# Mutational analysis of a minibinder against a Lacertinae lipocalin-domain protein

Target, a lipocalin/cytosolic fatty-acid binding domain-containing protein from Lacertinae (possibly a single domain): MKFWVTGLGLAFLYAAHAMRYDFKKCDPNKQFPKTWYTQIFATNSTLLSDYLDGMSMVAANLTITKDGNFNVSSTLPTPYGCLKMDMAFTKGKDGMYTCNSEWGKGVVLDGVTDCKSYCVVTAAHTRDGVMSVYLTLYGIAKIPTRESKQIFAKQFAKMGLEEKYLVQFPPEVACAD

Starting 65-residue minibinder: MRRRPPTRSYRRFFNIGGIRYRLEPYDNDDPEDADEFFRAIFNDEDLKKRLEAYAIALFPLAGLL

Modelled complex:
């Protein structure tokens, strides 16, 4: 079955490739932090927006493996207990890390970071032919700095995202240690 | 000598949406309880959507390296 969004999907993928060449990447040999907290999350996805109230702050632990691949791990709170998650990334043909899953394909579109205290990252995710965008603020502390929140707010406004689909997580990690 | 056998985390990975998950605390000695737990997770559509949302919230960090 074809969905109505094929034209938008192609335009978005084209923009993703152009933005990949235009945004800053961090050098892990220059003190890039290994642990980041999810501080604020926003989306235009109607499929996932109903589940935002069940999410909480998590710590993202970053590892670069010996073969140059990249791993993100976190421990997620669930009604069934704490669930350890591991995401492995390999470099794609376009030089971008991708994570393919049953939930579709995710692509990073843009990032604003000082590579040491905050990251504001724009991503797209396509599932069942429907593309959604996501904006996330990460920080090395559980409470965002005023500066990083202002950077997030600027990008949030630029993307035309709605306040009802924005969550600032309480500064608590339920599945710590 | 300890009475609890060591539990290796890698033997209890479960794949959901191509992403690996495991229980924490990992020290679950009853395999029937583990099977029941993961059966409940895979039948919980709300939880699967929240796991998807967490994965989407976490993967973008890779794009900055």
């Amino acid at each position: 079955m074809k969905f109505w969004v094929t034209g938008l999907g192609l335009a978005f993928l084209y923009a993703a490739h152009a933005m990949r060449y235009d945004f800053k990447k961090c050098d892990p040999n220059k003190q890039f932090p290994k642990t980041w907290y999810t501080q604020i999350f926003a989306t235009n996805s109607t499929l996932l927006s109903d589940y935002l109230d069940g999410m909480s702050m998590v710590a993202a632990n970053l590892t670069i493996t010996k073969d140059g691949n990249f791993n993100v791990s976190s421990t997620l709170p669930t009604p069934y207990g704490c669930l350890k998650m591991d995401m492995a990334f390999t470099k794609g043909k376009d030089g971008m890390y991708t994570c393919n899953s049953e939930w579709g394909k995710g692509v990073v579109l843009d990032g604003v970071t000082d590579c040491k205290s905050y990251c504001v990252v724009t991503a797209a995710h396509t599932r069942d032919g429907v593309m959604s965008v996501y904006l996330t603020l990460y920080g090395i502390a559980k409470i965002p700095t005023r500066e990083s929140k202002q950077i997030f707010a600027k990008q949030f406004a630029k993307m035309g995202l709605e306040e009802k689909y924005l969550v600032q997580f309480p500064p608590e990690v339920a599945c710590a240690d | 000598m300890r009475r609890r056998p060591p539990t290796r985390s890698y033997r209890r990975f479960f794949n959901i949406g191509g992403i690996r998950y495991r229980l924490e605390p990992y020290d679950n000695d009853d395999p029937e309880d583990a099977d029941e737990f993961f059966r409940a997770i895979f039948n919980d559509e709300d939880l699967k959507k929240r796991l998807e949302a967490y994965a989407i919230a976490l993967f973008p960090l890779a794009g900055l390296l």

In the starting model, the binder's second helix lay in a largely hydrophobic site formed by target residues including Phe41, Met55, Met87, Phe89, Trp103 and Tyr138. Its second strand paired with the target backbone from Cys82 to Asp86, and its first helix met the target loop bearing Tyr80. All structures and binding effects described here were computed, and however plausible, they remain unmeasured predictions.

## 1. Ala53Leu/Ala55Tyr/Leu64Gly

This mutant was predicted to strengthen binding and replaced the starting design as the current lead. In the second helix, Ala53 had touched only target Met55, whereas leucine also reached Phe41, Leu48, Tyr51 and Leu52. Tyr55 added target Ser101 to the alanine's contacts with Met87 and Trp103. Gly64 gave up packing against target Thr113 and Cys119 and a backbone hydrogen bond to Cys26. Fuller packing at the former alanines may have outweighed that loss.

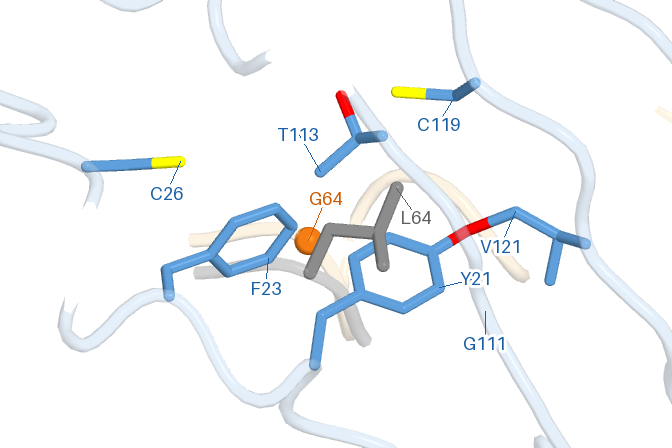
Leu64Gly near target Cys26, Thr113 and Cys119, with the old side chain in gray, the new residue in orange and target residues in blue. Throughout, dashed lines are the polar contacts of just the one model drawn; the text goes by what most predictions agree on, which may be fewer bonds.

## 2. Glu24Leu/Leu65Phe

These loop mutations were predicted to leave binding about the same and were not retained. Leu24 kept the backbone hydrogen bond to target Cys82 and added packing against it. At the binder's C terminus, Phe65 stayed on target Phe32 but traded Pro28 and Phe70 for Thr113 and Cys119, apparently an even exchange.

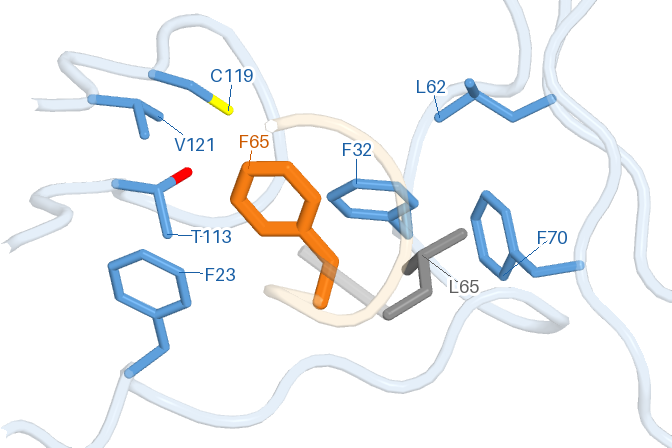
Leu65Phe with target Phe32, Phe70, Thr113 and Cys119.

## 3. Tyr21Phe/Phe59Ser

Predicted binding was essentially unchanged by Tyr21Phe/Phe59Ser, so the current lead stood. On the second strand, Phe21 added target Leu83 and Trp103 to the tyrosine's contact with Met85. The small, polar Ser59 kept target Phe89 but lost Gly106, Val107 and Ala123. Gain and loss may have cancelled.

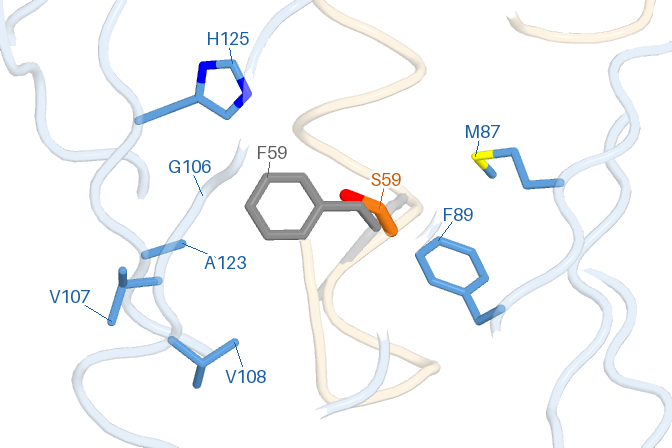
Phe59Ser with target Phe89, Gly106, Val107 and Ala123.

## 4. Ile56Phe/Ala57Gln

This pair was predicted to boost binding and was carried forward. Phe56 preserved the isoleucine's packing against target His125 and Tyr134 and also reached Trp103, a suitable partner for an aromatic ring. Gln57 extended to target Thr38 while keeping the Phe41 contact and the backbone hydrogen bond to Tyr138. Both larger side chains plausibly filled spare room around the helix.

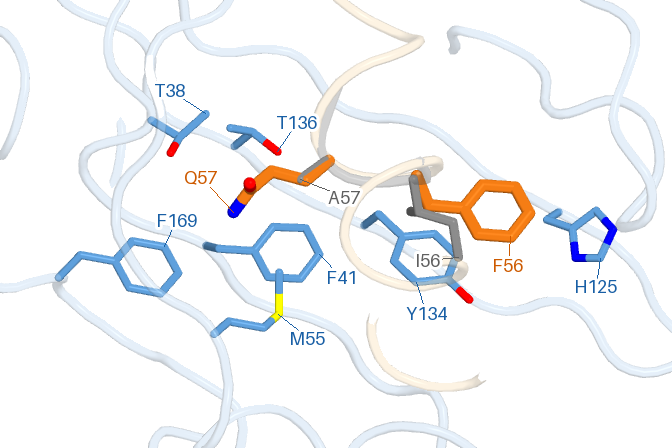
Ile56Phe and Ala57Gln with target Thr38, Phe41, His125 and Tyr134.

## 5. Leu51Asn/Glu52His

Leu51Asn/Glu52His was a far poorer predicted binder and was discarded. In the current lead, Leu51 had rested against target Leu83, Met85 and Trp103, while Glu52 had hydrogen-bonded to Trp103 and formed a salt bridge with Arg127. The mutant could not be placed reliably on the target, leaving its contacts unknown. A polar amide on a hydrophobic patch and removal of the negative charge were both plausible causes.

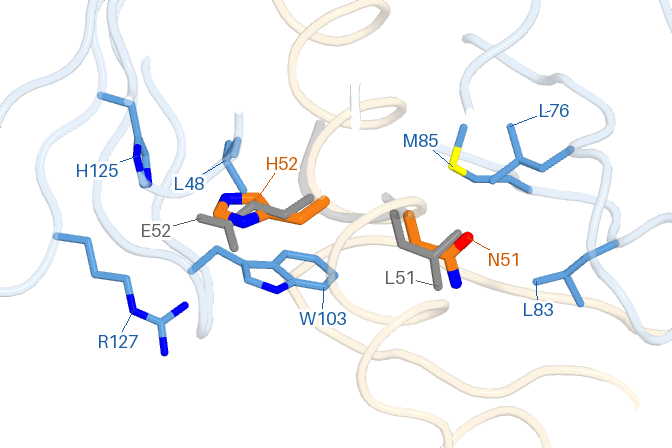
Leu51Asn and Glu52His with target Leu83, Met85, Trp103 and Arg127.

## 6. Phe38Leu/Tyr54Val

These mutations were predicted to be harmless but brought no gain, and were not kept. Shortening Phe38 in the first helix removed its contact with target Leu83. Tyr54 had packed against target Met55, Val58 and Leu76 and hydrogen-bonded to the Ser56 backbone, whereas valine touched only Met85. The contacts did not readily explain this tolerance.

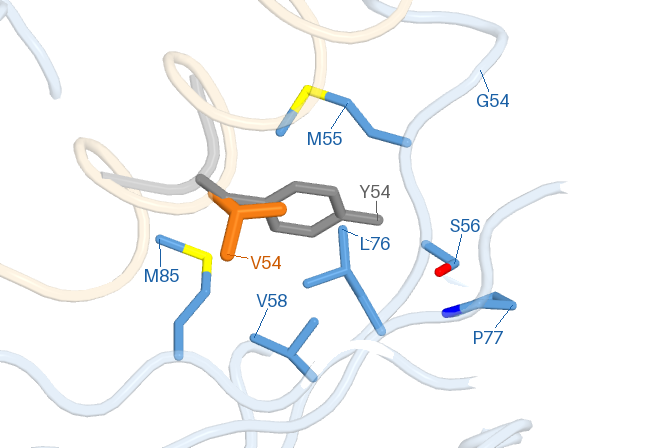
Tyr54Val with target Met55, Ser56, Val58, Leu76 and Met85.

## 7. Gly17Pro/Arg50Met/Gln57Phe

A large weakening of binding was predicted for this mutant, which was dropped. Loop residue Gly17 had made backbone hydrogen bonds with target Ser101 and Glu102; proline, which lacks an amide hydrogen, only grazed Asn100. Met50 lost the arginine's salt bridge to target Asp53 and its hydrogen bond to the Tyr51 backbone. Phe57 left target Thr38 but gained Leu52, Met55 and Phe169. The added hydrophobic packing seemingly could not offset the lost polar bonds.

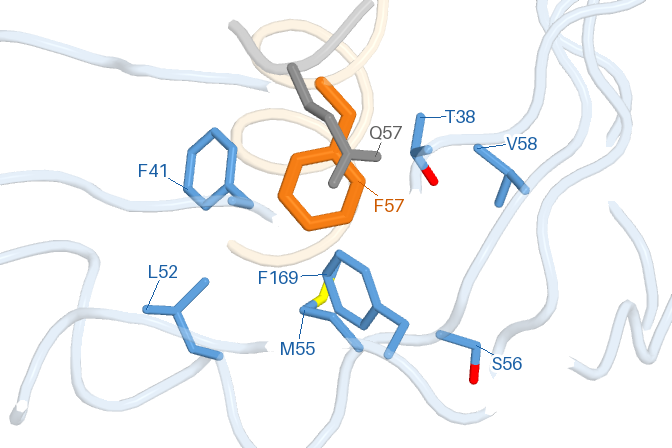
Gln57Phe with target Thr38, Phe41, Leu52, Met55 and Phe169.

## 8. Asp46Ile/Gly63Thr

No appreciable change in binding was predicted for Asp46Ile/Gly63Thr, and the current lead remained. Ile46 lay against target Tyr51, as the aspartate had. Near the helix's far end, Thr63 turned glancing contacts into packing against target Met96, Tyr97 and Val108 and hydrogen-bonded to the Tyr97 backbone. Losses elsewhere, including the bond from binder Tyr55 to the target Cys99 backbone, may have offset this.

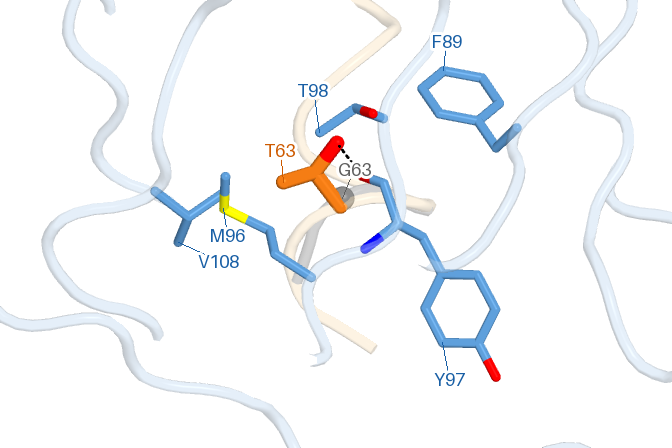
Gly63Thr with target Met96, Tyr97 and Val108.

## 9. Phe38Val/Tyr55Phe/Pro60Arg

This combination was predicted to diminish binding and was set aside. Val38 lost target Leu83, although the same loss had been tolerated in mutant 6. Phe55 kept its packing but lacked the hydroxyl for bonding to the target Cys99 backbone. Pro60 had fitted against target Val121 and Ala123, whereas arginine turned toward Val108 and the Tyr97 backbone. A long, charged side chain may have suited that nonpolar spot poorly.

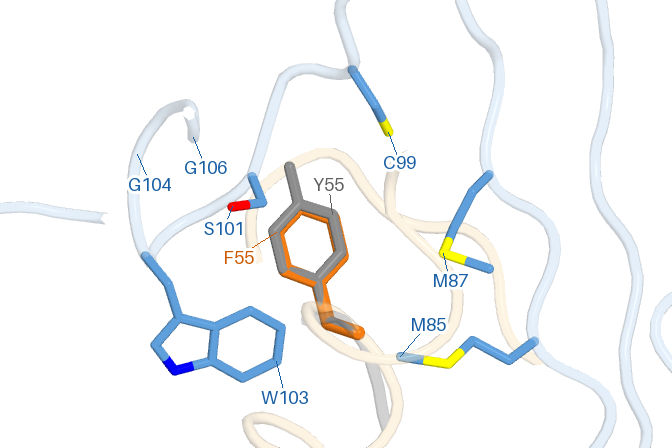
Tyr55Phe with target Met87, Cys99, Ser101 and Trp103.

## 10. Lys49Arg/Glu52Thr

Lys49Arg/Glu52Thr was predicted to be harmful to binding and was not adopted. Arg49 stayed against target Leu48 and Tyr51 but lost Leu47. Thr52 preserved the glutamate's packing and its hydrogen bond to target Trp103, yet could not form the salt bridge with Arg127. Together with mutant 5, this suggested that the negative charge mattered.

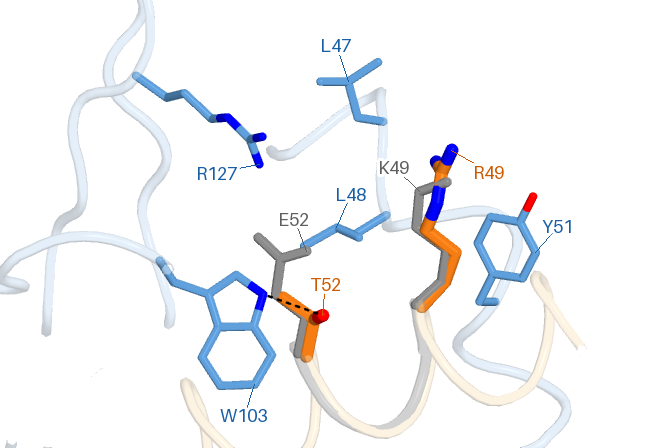
Lys49Arg and Glu52Thr with target Leu48, Tyr51, Trp103 and Arg127.

## 11. Glu52Asn/Leu61Phe

This mutant was a poorer predicted binder than the current lead, which was kept. Asn52 lost both the hydrogen bond to target Trp103 and the salt bridge to Arg127, again implicating the glutamate. The bulkier Phe61 exchanged target Phe32 for Ala60 and lost the leucine's backbone hydrogen bond to Tyr138, which may also have contributed.

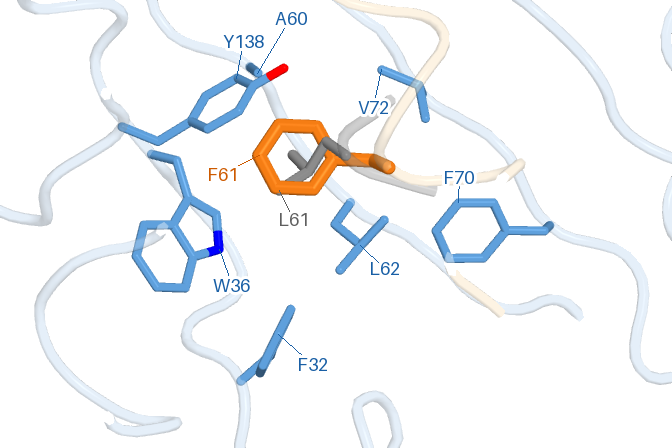
Leu61Phe with target Phe32, Trp36, Ala60 and Tyr138.

## 12. Ile16Asn/Arg50His

The predicted effect of Ile16Asn/Arg50His on binding was neutral, and neither mutation was carried forward. On the first strand, Asn16 hydrogen-bonded to target Glu102, which isoleucine had only brushed. His50 lost the salt bridge to target Asp53 but kept the packing on Tyr51 and Gly54 and the bond to the Tyr51 backbone. Unlike methionine, histidine could still donate a side-chain hydrogen bond, perhaps explaining the tolerance.

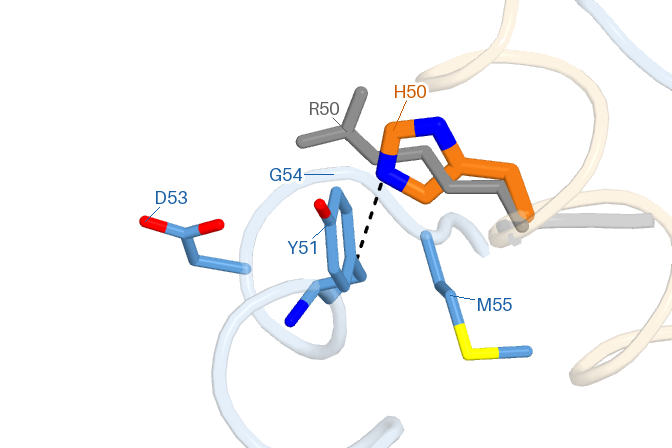
Arg50His with target Tyr51, Asp53 and Gly54.

## 13. Glu24Ile/Phe37Arg

Glu24Ile/Phe37Arg was predicted to strengthen binding and became the current lead. Ile24 kept the backbone bond to target Cys82 and shifted its packing from Lys84 onto that cysteine. In the first helix, Arg37 packed against target Tyr80, as phenylalanine had, and added a hydrogen bond to its backbone. Because Leu24 had also packed against Cys82 without net benefit, the arginine was a plausible contributor, though it was not tested alone.

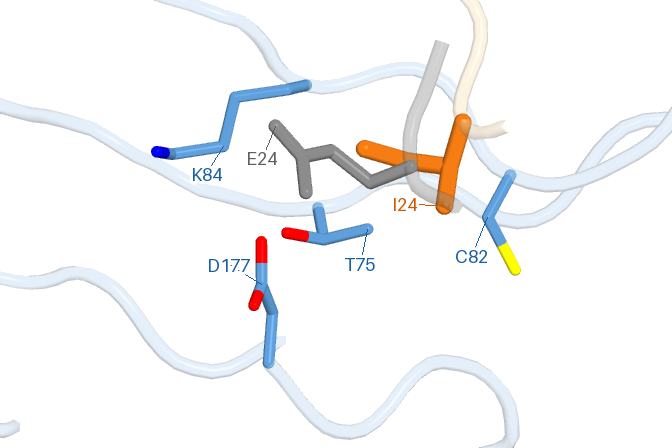
Glu24Ile with target Cys82 and Lys84.

## 14. Leu23Ala/Ile24Phe/Leu65Asn

Weaker binding was predicted for this mutant, so it was not retained. Truncating Leu23 all but removed its packing against target Leu83, and Phe24 moved to Lys84, losing the backbone bond to Cys82. Asn65 left the hydrophobic target residues Phe23, Leu62 and Phe70 for Met96. Both the strand pairing and the C-terminal packing appeared to have loosened.

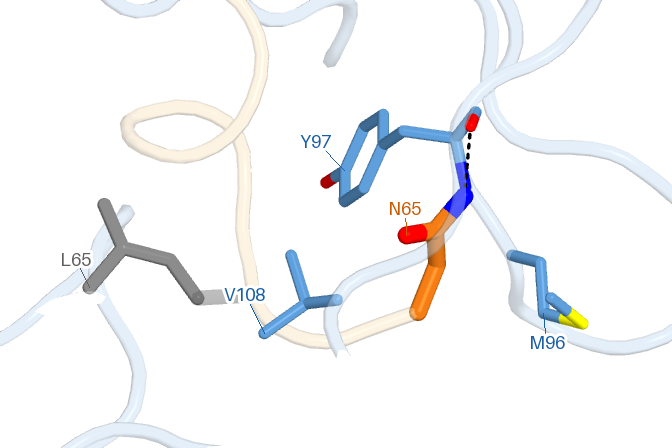
Leu65Asn with target Met96, Tyr97 and Val108, the old binder superimposed on the new pose.

## 15. Tyr21Phe/Leu65Asn

This pair was predicted to have little effect on binding, and the current lead stood. Phe21 kept target Met85 and exchanged Leu83 for Trp103. Asn65 again left its hydrophobic partners, only skimming target Met96 and Gly106. That this was tolerated suggested that the mutations at positions 23 and 24 accounted for much of the decline in mutant 14.

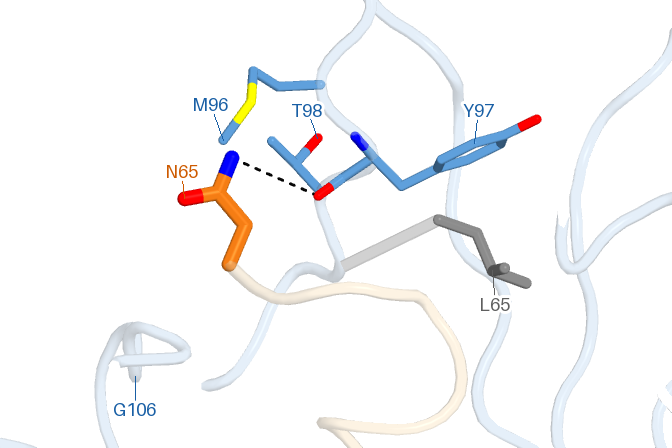
Leu65Asn with target Met96, Tyr97 and Gly106, the old binder superimposed on the new pose.

## 16. Pro6Leu/Leu47Val

Pro6Leu/Leu47Val was predicted to be helpful to binding and became the current lead. Loop position 6 made no persistent target contact with either residue. Early in the second helix, Val47 added target Pro79 to the leucine's contacts with Thr78 and Tyr80, while binder Phe38 and Ile41 gained packing against target Leu83. The shorter side chain may have let the helices settle closer, although an indirect effect of Leu6 could not be excluded.

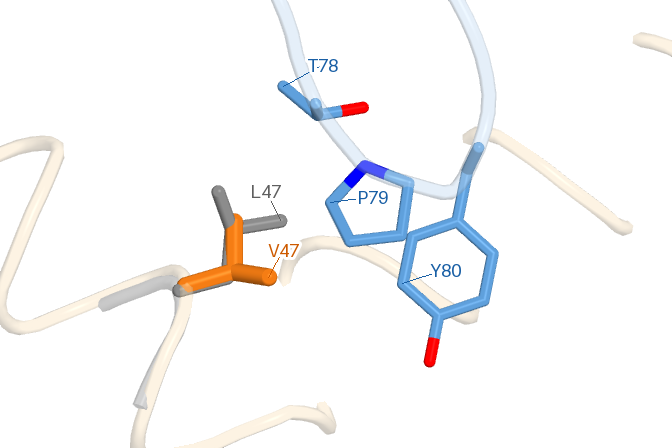
Leu47Val with target Thr78, Pro79 and Tyr80.

## 17. Phe56Pro/Leu65Asn

These mutations were predicted to diminish binding and were discarded. Pro56 kept target Tyr134 but lost Trp103 and His125, and proline may also have strained the helix. Asn65 lost its hydrophobic packing and a backbone bond to target Lys24. Since Leu65Asn had been tolerated in mutant 15, the proline was the likelier cause.

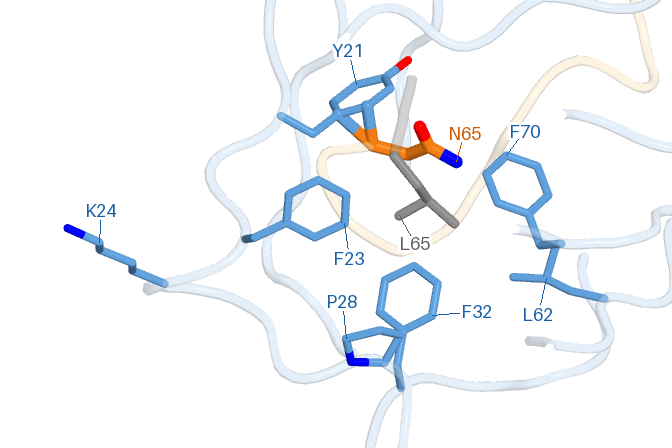
Leu65Asn with target Phe23, Lys24, Phe32, Leu62 and Phe70.

## 18. Phe13Ile/Phe59Leu

Phe13Ile/Phe59Leu was a poorer predicted binder, and the current lead was kept. Ile13 lost the loop's contact with target Lys84, and Leu59 retained target Phe89 and Gly106 but no longer reached Ala123. Serine had been tolerated at position 59 in an earlier background, so a smaller side chain there did not clearly explain the decline.

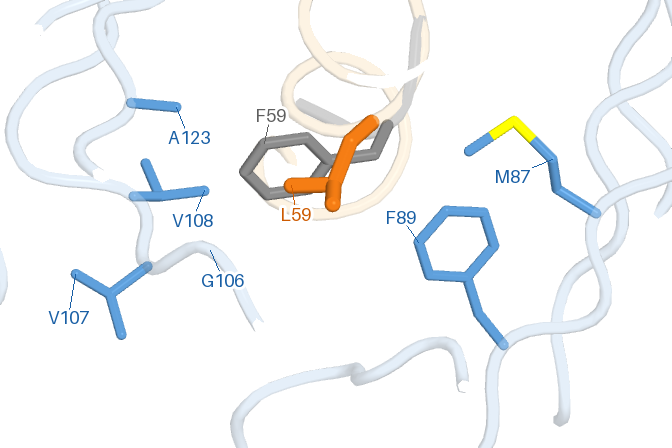
Phe59Leu with target Phe89, Gly106 and Ala123.

## Final design and interface preferences

Mutant 16 was the best design overall: MRRRPLTRSYRRFFNIGGIRYRLIPYDNDDPEDADERFRAIFNDEDVKKRLELYYFQLFPLAGGL

It combined the mutations of mutants 1, 4, 13 and 16 and was a far better predicted binder than the starting design, with a confidently modelled interface.

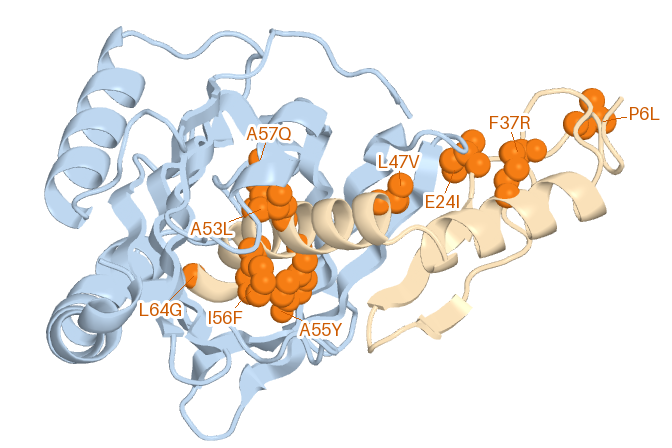
The final complex, with the target in pale blue, the binder in pale orange and side chains differing from the start as orange spheres.

Because mutations were always tested in groups, preferences at individual positions were inferred. The predictions favored a well-filled second helix, with Leu53 against target Phe41 and Met55, aromatic Tyr55 and Phe56 around target Trp103, and Gln57 reaching target Thr38. They also favored nonpolar residues at binder positions 51, 60 and 61, and an acid at 52 opposite target Arg127; every mutant replacing Glu52 was a poorer predicted binder.

Outside this core, the predictions favored intact backbone pairing with target Cys82, Lys84 and Asp86, a compact Val47 and a hydrogen-bonding Arg37 at the target Tyr80 loop, and a hydrogen-bond donor at binder position 50. Binder positions 21, 46, 54 and 63 tolerated the substitutions tried, and 65 did so in some combinations. The changes to avoid, according to the predictions, were proline at 17 or 56, polar or charged replacements at 51 or 60, truncation at 23 together with a bulky ring at 24, and loss of the negative charge at 52.